User: The target is an antibiotic biosynthesis monooxygenase from Alphaproteobacteria.

Target sequence: MCRQWRGWTDPQSAEEYERIVRTEVIPEIEALSLPGFRHIDLMRRDRGDEVEFQTLMWFDSLDAIIAFTGDDYAVSHVPPAAQAVLKRYDARAVHYEVIDRRGQGR

Starting minibinder: SEEEEREIDKFVRKHGAFALFDVILFLRHGELSPEERERIRKYIERAEEANERGDREAYRRIMRELIRKLPKVARKLYEVFRKQ

The predicted pose of the binder on its target:
Amino acid sequence: MCRQWRGWTDPQSAEEYERIVRTEVIPEIEALSLPGFRHIDLMRRDRGDEVEFQTLMWFDSLDAIIAFTGDDYAVSHVPPAAQAVLKRYDARAVHYEVIDRRGQGR
Amino acid sequence: SEEEEREIDKFVRKHGAFALFDVILFLRHGELSPEERERIRKYIERAEEANERGDREAYRRIMRELIRKLPKVARKLYEVFRKQ
Repeated sequence: MCRQWRGWTDPQSAEEYERIVRTEVIPEIEALSLPGFRHIDLMRRDRGDEVEFQTLMWFDSLDAIIAFTGDDYAVSHVPPAAQAVLKRYDARAVHYEVIDRRGQGR
Repeated sequence: SEEEEREIDKFVRKHGAFALFDVILFLRHGELSPEERERIRKYIERAEEANERGDREAYRRIMRELIRKLPKVARKLYEVFRKQ
């Protein structure tokens, strides 16, 4: 399963947000040692007047997601340091069942 | 008290591993004595070990004990999650 979340910054705040996520948030998530959490992708898209960030978190099951987020699993949790630099963000994450995956090799 | 215990249990079940996430942040950035840091670090290690073996009930017990015994941590967690 995939948990998708997005946040947006002004261009001048993008580097600080990226630093917070790369050096604090993602390492802290990894430190939780969550059962069934596979990996996380951090992505950005420059849109001129703002920068869009996206995380894709990959889990073995919905139960693994509930272990991460609690019973209301769609609600997002945004650390205060990240909130301070975000212009806006998804209040609720979107969840996808992975029905097919095809590697391109490497 | 029994009511306090039920409120702590409800909190831990509601927030899953996000509660542990904020404990780790508090350890890094909070104003804590060396003794407080060591106590919190030990709780984090126990909670991470429970997660590694998939023992959700052990995780919940460890987090309830942490919240009950460390008022600074409890206050921080309630503050953070009240805003969410």

All structures and binding effects here are predicted, not measured.

Binder Glu48, in helix 3, only grazes target Ala31, Leu32 and Ser33. Does Glu48→Gln help or hurt?

Reply: It is predicted to help greatly, and this variant becomes the parent. Gln48 hydrogen-bonds to the backbone of target Ala31, probably because its amide can donate a hydrogen bond where a carboxylate cannot.

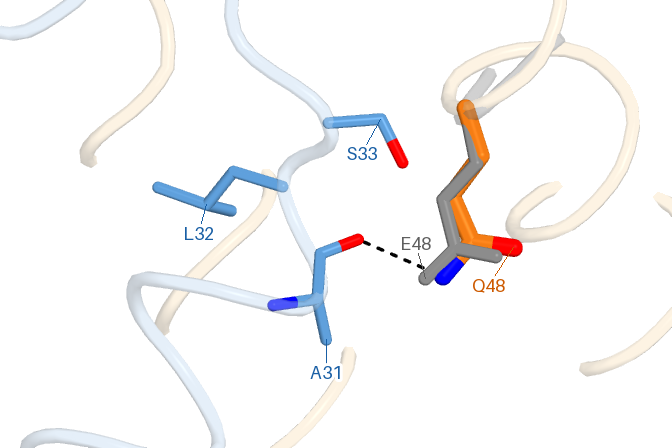
Glu48→Gln beside target Ala31, Leu32 and Ser33, with the old side chain gray, the new one orange and target residues blue. Throughout, dashed lines are the polar contacts of just the one model drawn; the description keeps to bonds found in a majority of the models.

User: Binder Asn51 hydrogen-bonds to the target's Leu32 backbone, Phe81 rests on target His77, and Arg13 skims target Gly70 and Asp71. Does Arg13→Lys/Asn51→Leu/Phe81→Thr leave binding unchanged?

Reply: No, predicted binding goes far down. Leu51 trades the hydrogen bond for packing on target Leu34, and Thr81 has no steady partner. New contacts, including a backbone bond from Lys13 to target Asp71, apparently cannot compensate.

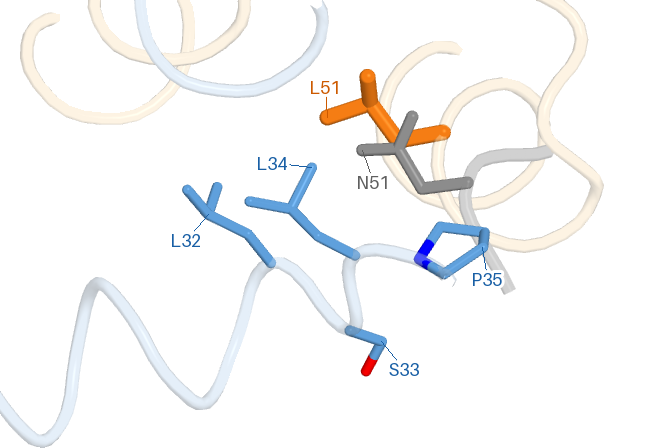
Asn51→Leu beside target Leu32 through Pro35.

User: Binder Phe18 lies against target Phe68, Thr69 and His77, Leu25 against target Glu24 and Glu28, and Glu52 against target Ser33. Does the Phe18→Leu/Leu25→Val/Glu52→Arg variant hold on more tightly?

Reply: Seemingly yes; modelled binding improves, making this the new parent. Leu18 keeps the same partners, suggesting that a ring is unnecessary there. Binder Val25 makes little contact, Arg52 bonds backbone to backbone with target Ser33, and binder Phe21 now reaches target His77. No single edit can take the credit.

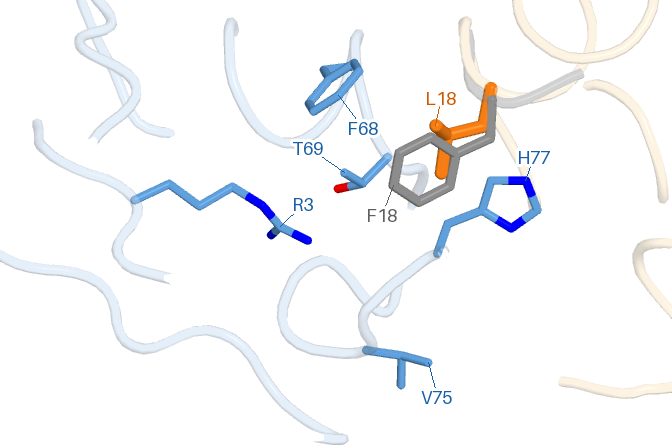
Phe18→Leu near target Phe68, Thr69 and His77.

User: Binder Ala17 nestles against target Leu34 and Phe68, while Asp22 and Gln48 hydrogen-bond to target His77 and Ala31, respectively. Predict the direction in which Ala17→Tyr/Asp22→Glu/Gln48→Phe shifts affinity.

Reply: Downward; predicted affinity drops sharply. Tyr17 adds packing and Glu22 still bonds to target His77, but Phe48 cannot make glutamine's hydrogen bond. That loss may be responsible, as may tyrosine's bulk where the two backbones meet.

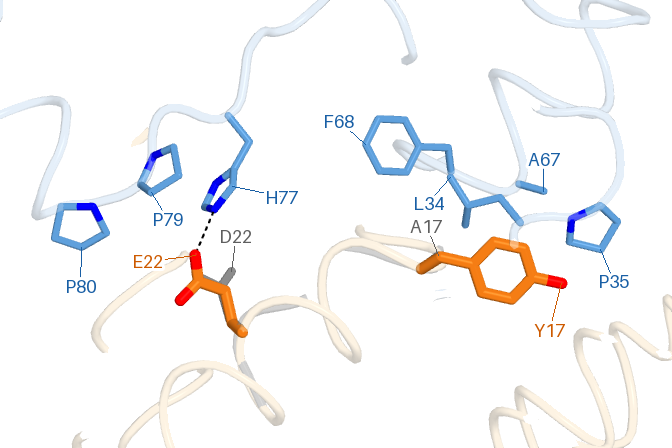
Ala17→Tyr and Asp22→Glu near target Leu34, Phe68 and His77.

User: Binder Leu20, in helix 2, leans on target Leu32. Is Leu20→Phe likely to be harmful to binding?

Reply: Yes, it is predicted to be very harmful. Phe20 still meets target Leu32, so the contacts do not explain the drop. The larger, rigid ring may fit the space poorly.

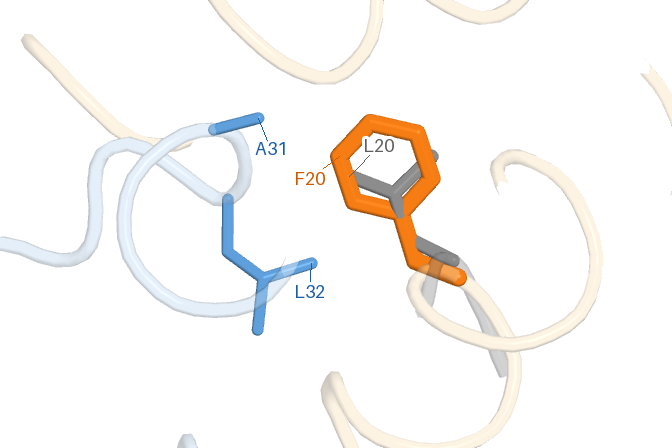
Leu20→Phe beside target Ala31 and Leu32.

User: Binder His15 brushes target Phe68 through Gly70, Ala17 bonds through its backbone to target Ala67 and Phe68, and binder Val25 grazes target Glu28. Does His15→Glu/Ala17→Glu/Val25→Lys help or hurt?

Reply: It hurts badly in the prediction. No reliable bound arrangement emerges, so the new contacts are unknown. One plausible cause is the charge on Glu17, placed by the target's hydrophobic Leu34 and Phe68.

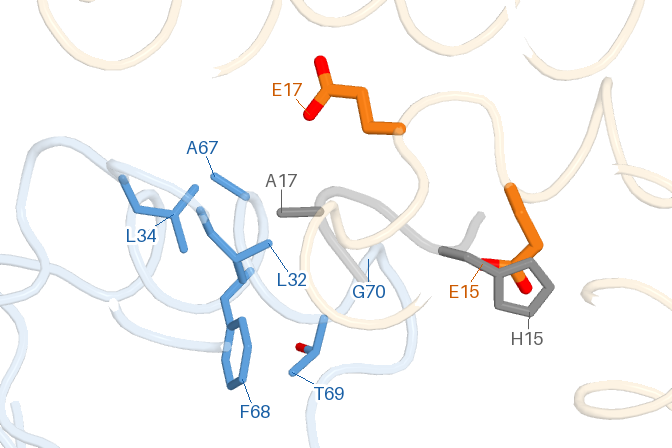
Ala17→Glu and His15→Glu, laid onto the parent's pose, near target Leu34, Phe68 and Thr69.

User: Besides bonding to the target's Leu32 backbone, binder Asn51 touches target Ser33. Does Asn51→Val leave binding unchanged?

Reply: No, computed binding falls steeply. Val51 touches target Leu34 but loses the hydrogen bond, and binder Ile24 slips off target Ala31. This lone edit suggests that hydrophobic contact is a poor substitute for the amide's bond.

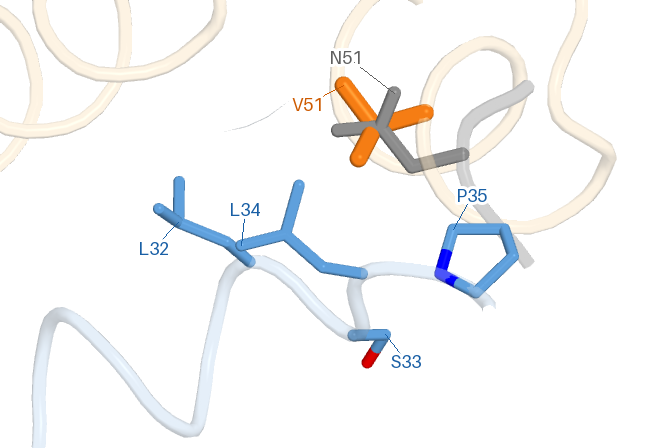
Asn51→Val beside target Leu32 through Pro35.

User: Binder Phe21 sits among target Val25, Glu28, Ile29, Leu32, His77 and Pro79. Does the Phe21→Tyr variant hold on more tightly?

Reply: Seemingly not; its predicted grip stays similar, and the parent keeps Phe21. Tyr21 retains most of the packing, gains a hydrogen bond to target Glu28 and loses touch with His77. The gain and loss may cancel.

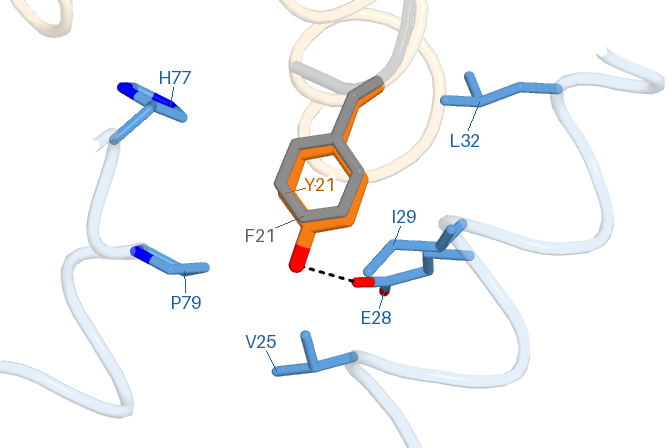
Phe21→Tyr among target Val25, Glu28, Ile29, Leu32, His77 and Pro79.

User: Next to that ring, binder Asp22 bonds to target His77, while Lys14 in helix 1 skims target Thr69 through Asp71. Predict which way Lys14→Ala/Phe21→Glu/Asp22→Val shifts affinity.

Reply: Downward; affinity is expected to drop. Glu21 packs less widely and brings a negative charge near target Glu28, Val22 loses the hydrogen bond, and Ala14 stays peripheral. Repulsion and lost contacts probably both contribute.

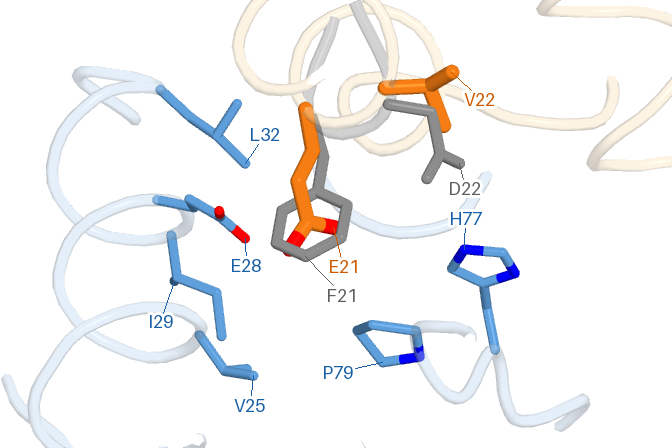
Phe21→Glu and Asp22→Val near target Glu28, Leu32 and His77.

User: Binder Ala17 and Leu18 both hold the target's Phe68 backbone, a turn away from the broadly packed Phe21. Is Ala17→Gly/Leu18→Phe/Phe21→Tyr likely to be harmful?

Reply: Yes, the predicted harm is large. Gly17 and Phe18 make no lasting contact, although Tyr21 stays packed. Since Phe18 engages the target in the starting design and Tyr21 alone is neutral, suspicion falls on glycine, which removes a methyl group and can loosen a helix. The combination could also be responsible.

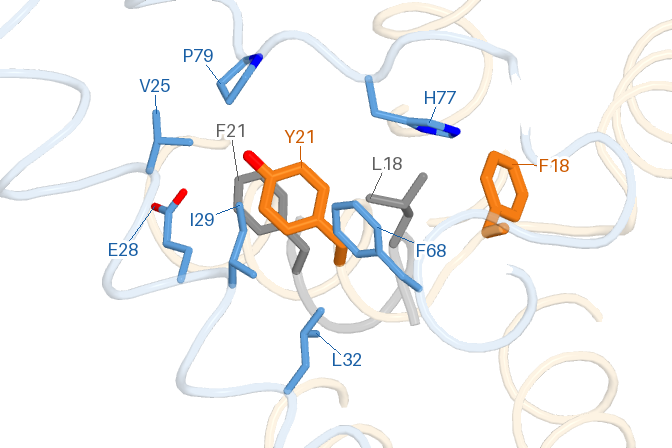
Phe21→Tyr and Leu18→Phe near target Glu28, Phe68 and His77.

User: Binder His29, in helix 2, makes only glancing contact with target Glu24. Does His29→Thr help or hurt?

Reply: Neither, by the prediction, so the parent stays. Thr29 has no consistent partner, suggesting that this position contributes little.

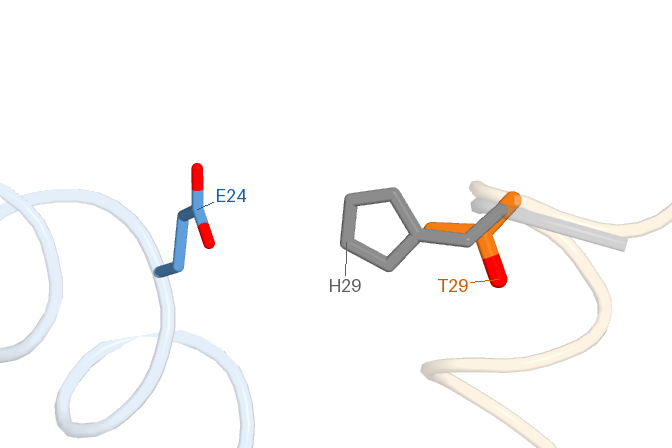
His29→Thr near target Glu24.

User: Binder Ile24 rests on target Glu28 and Ala31, while Gln48 and Asn51 bond to the target's backbone. Does Ile24→Leu/Gln48→Lys/Asn51→Val leave binding unchanged?

Reply: No, modelled binding goes far down. Both hydrogen bonds vanish, and Leu24 keeps only target Glu28. Asn51→Val is damaging alone and could explain the result, leaving the other edits' share uncertain.

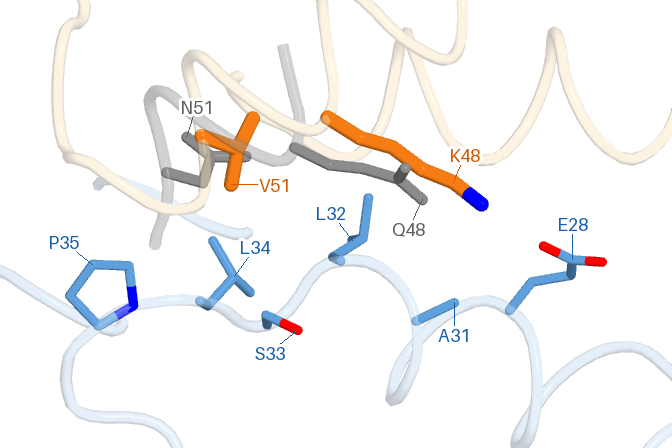
Asn51→Val and Gln48→Lys near target Glu28 and Ala31 through Pro35.

User: Binder Arg28 forms a salt bridge with target Glu28, and Gln48 and Asn51 hold target Ala31 and Leu32. Does the Arg28→Lys/Gln48→Arg/Asn51→Gly variant hold on more tightly?

Reply: Seemingly not; its predicted grip loosens greatly. Lys28 preserves the salt bridge and Arg48 the bond to target Ala31, but Gly51 loses the bond to target Leu32. That is the likeliest cause, though binder Phe21 and Ile24 also shed some packing.

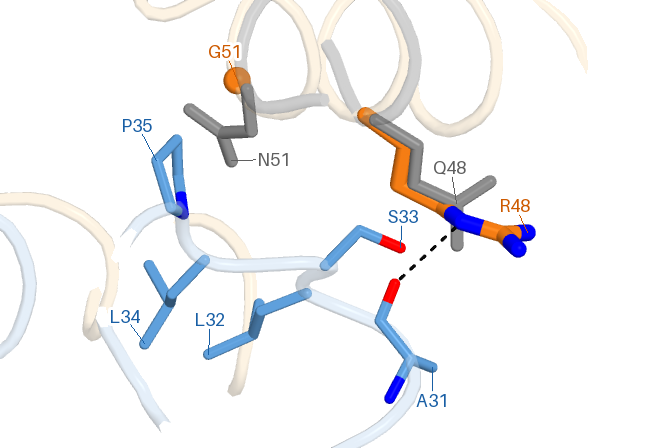
Gln48→Arg and Asn51→Gly beside target Ala31 through Pro35.

User: Binder Phe81, in helix 5, lies against target His77. Predict the direction in which Phe81→Ile shifts affinity.

Reply: Neither direction; computed affinity is about the same, and the edit is not kept. Ile81 hardly reaches target His77, but binder Val80 and Gln84 gain contact with target Pro80 and Val78, respectively, perhaps compensating.

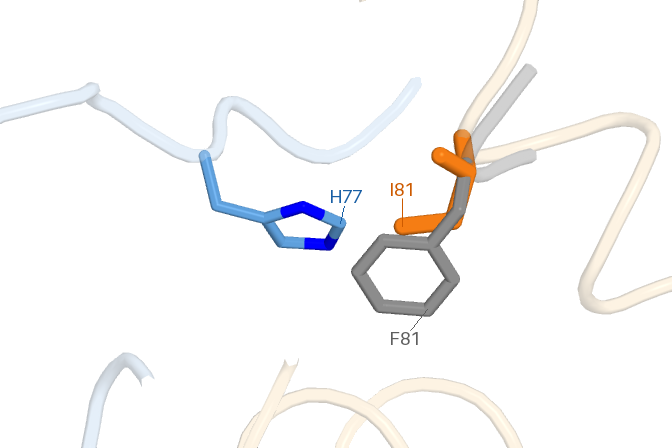
Phe81→Ile beside target His77.

User: In the parent, Arg13 skims target Gly70 and Asp71, Asn51 engages target Leu32 and Ser33, and Phe81 meets target His77. Is Arg13→Lys/Asn51→Arg/Phe81→Ala likely to be harmful?

Reply: Yes, it is expected to be very harmful. Lys13 remains marginal, Ala81 loses contact, and Arg51 still bonds to the target's Leu32 backbone but stops packing on Ser33. The bond alone may be insufficient without asparagine's compact shape, or the loss of bulk at binder position 81 may matter.

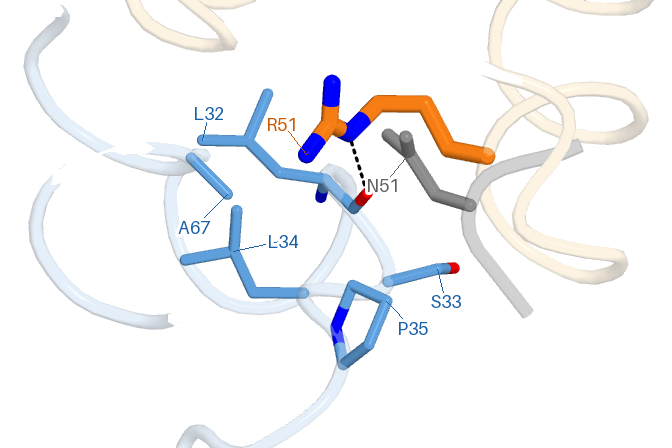
Asn51→Arg near target Leu32 through Pro35 and Ala67.

User: Binder Ile24 contacts target Glu28 and Ala31, and both Phe81 and Gln84 touch target His77. Does Ile24→Val/Phe81→Asn/Gln84→His help or hurt?

Reply: It hurts predicted binding. Val24 loses target Ala31, Asn81 only brushes target His77, and His84 finds no steady partner. Several small packing losses probably add up.

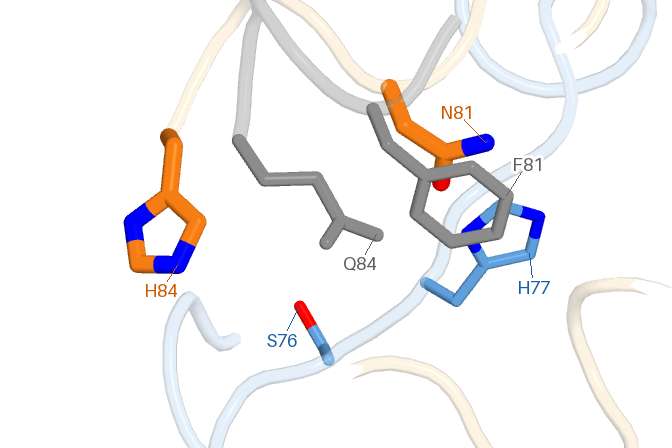
Gln84→His and Phe81→Asn near target Ser76 and His77.

User: Which design is best overall, and what does this target want from a binder?

Reply: The best carries Phe18→Leu/Leu25→Val/Glu48→Gln/Glu52→Arg and is predicted to bind far better than the start.

Its sequence: SEEEEREIDKFVRKHGALALFDVIVFLRHGELSPEERERIRKYIERAQEANRRGDREAYRRIMRELIRKLPKVARKLYEVFRKQ

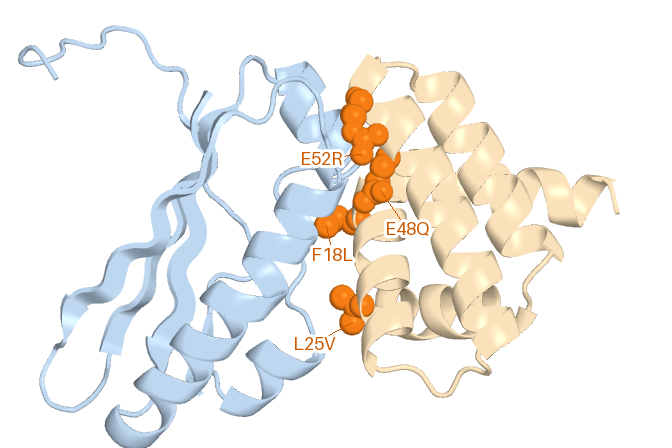
The final complex, with the target pale blue, the binder pale orange and side chains that differ from the start as orange spheres.

The predictions favor amides on binder helix 3, with Gln48 and Asn51 bonding to the backbone of target Ala31 and Leu32. Single edits support both choices.

On helix 2, they favor small Ala17 and hydrophobic Leu18 against target Phe68, leucine at 20 against target Leu32, and phenylalanine or tyrosine at 21. Binder Ile24 adds packing, Asp22 bonds to target His77, and Arg28 pairs with target Glu28, though none of these three is tested alone. Binder position 29 tolerates threonine, and 81 tolerates isoleucine.

The predictions argue most clearly against replacing Asn51 or putting phenylalanine at binder position 20. Combined edits also suggest avoiding bulk, charge or glycine at 17, a negative charge at 21, and trimming the packing at 24, 81 and 84 together.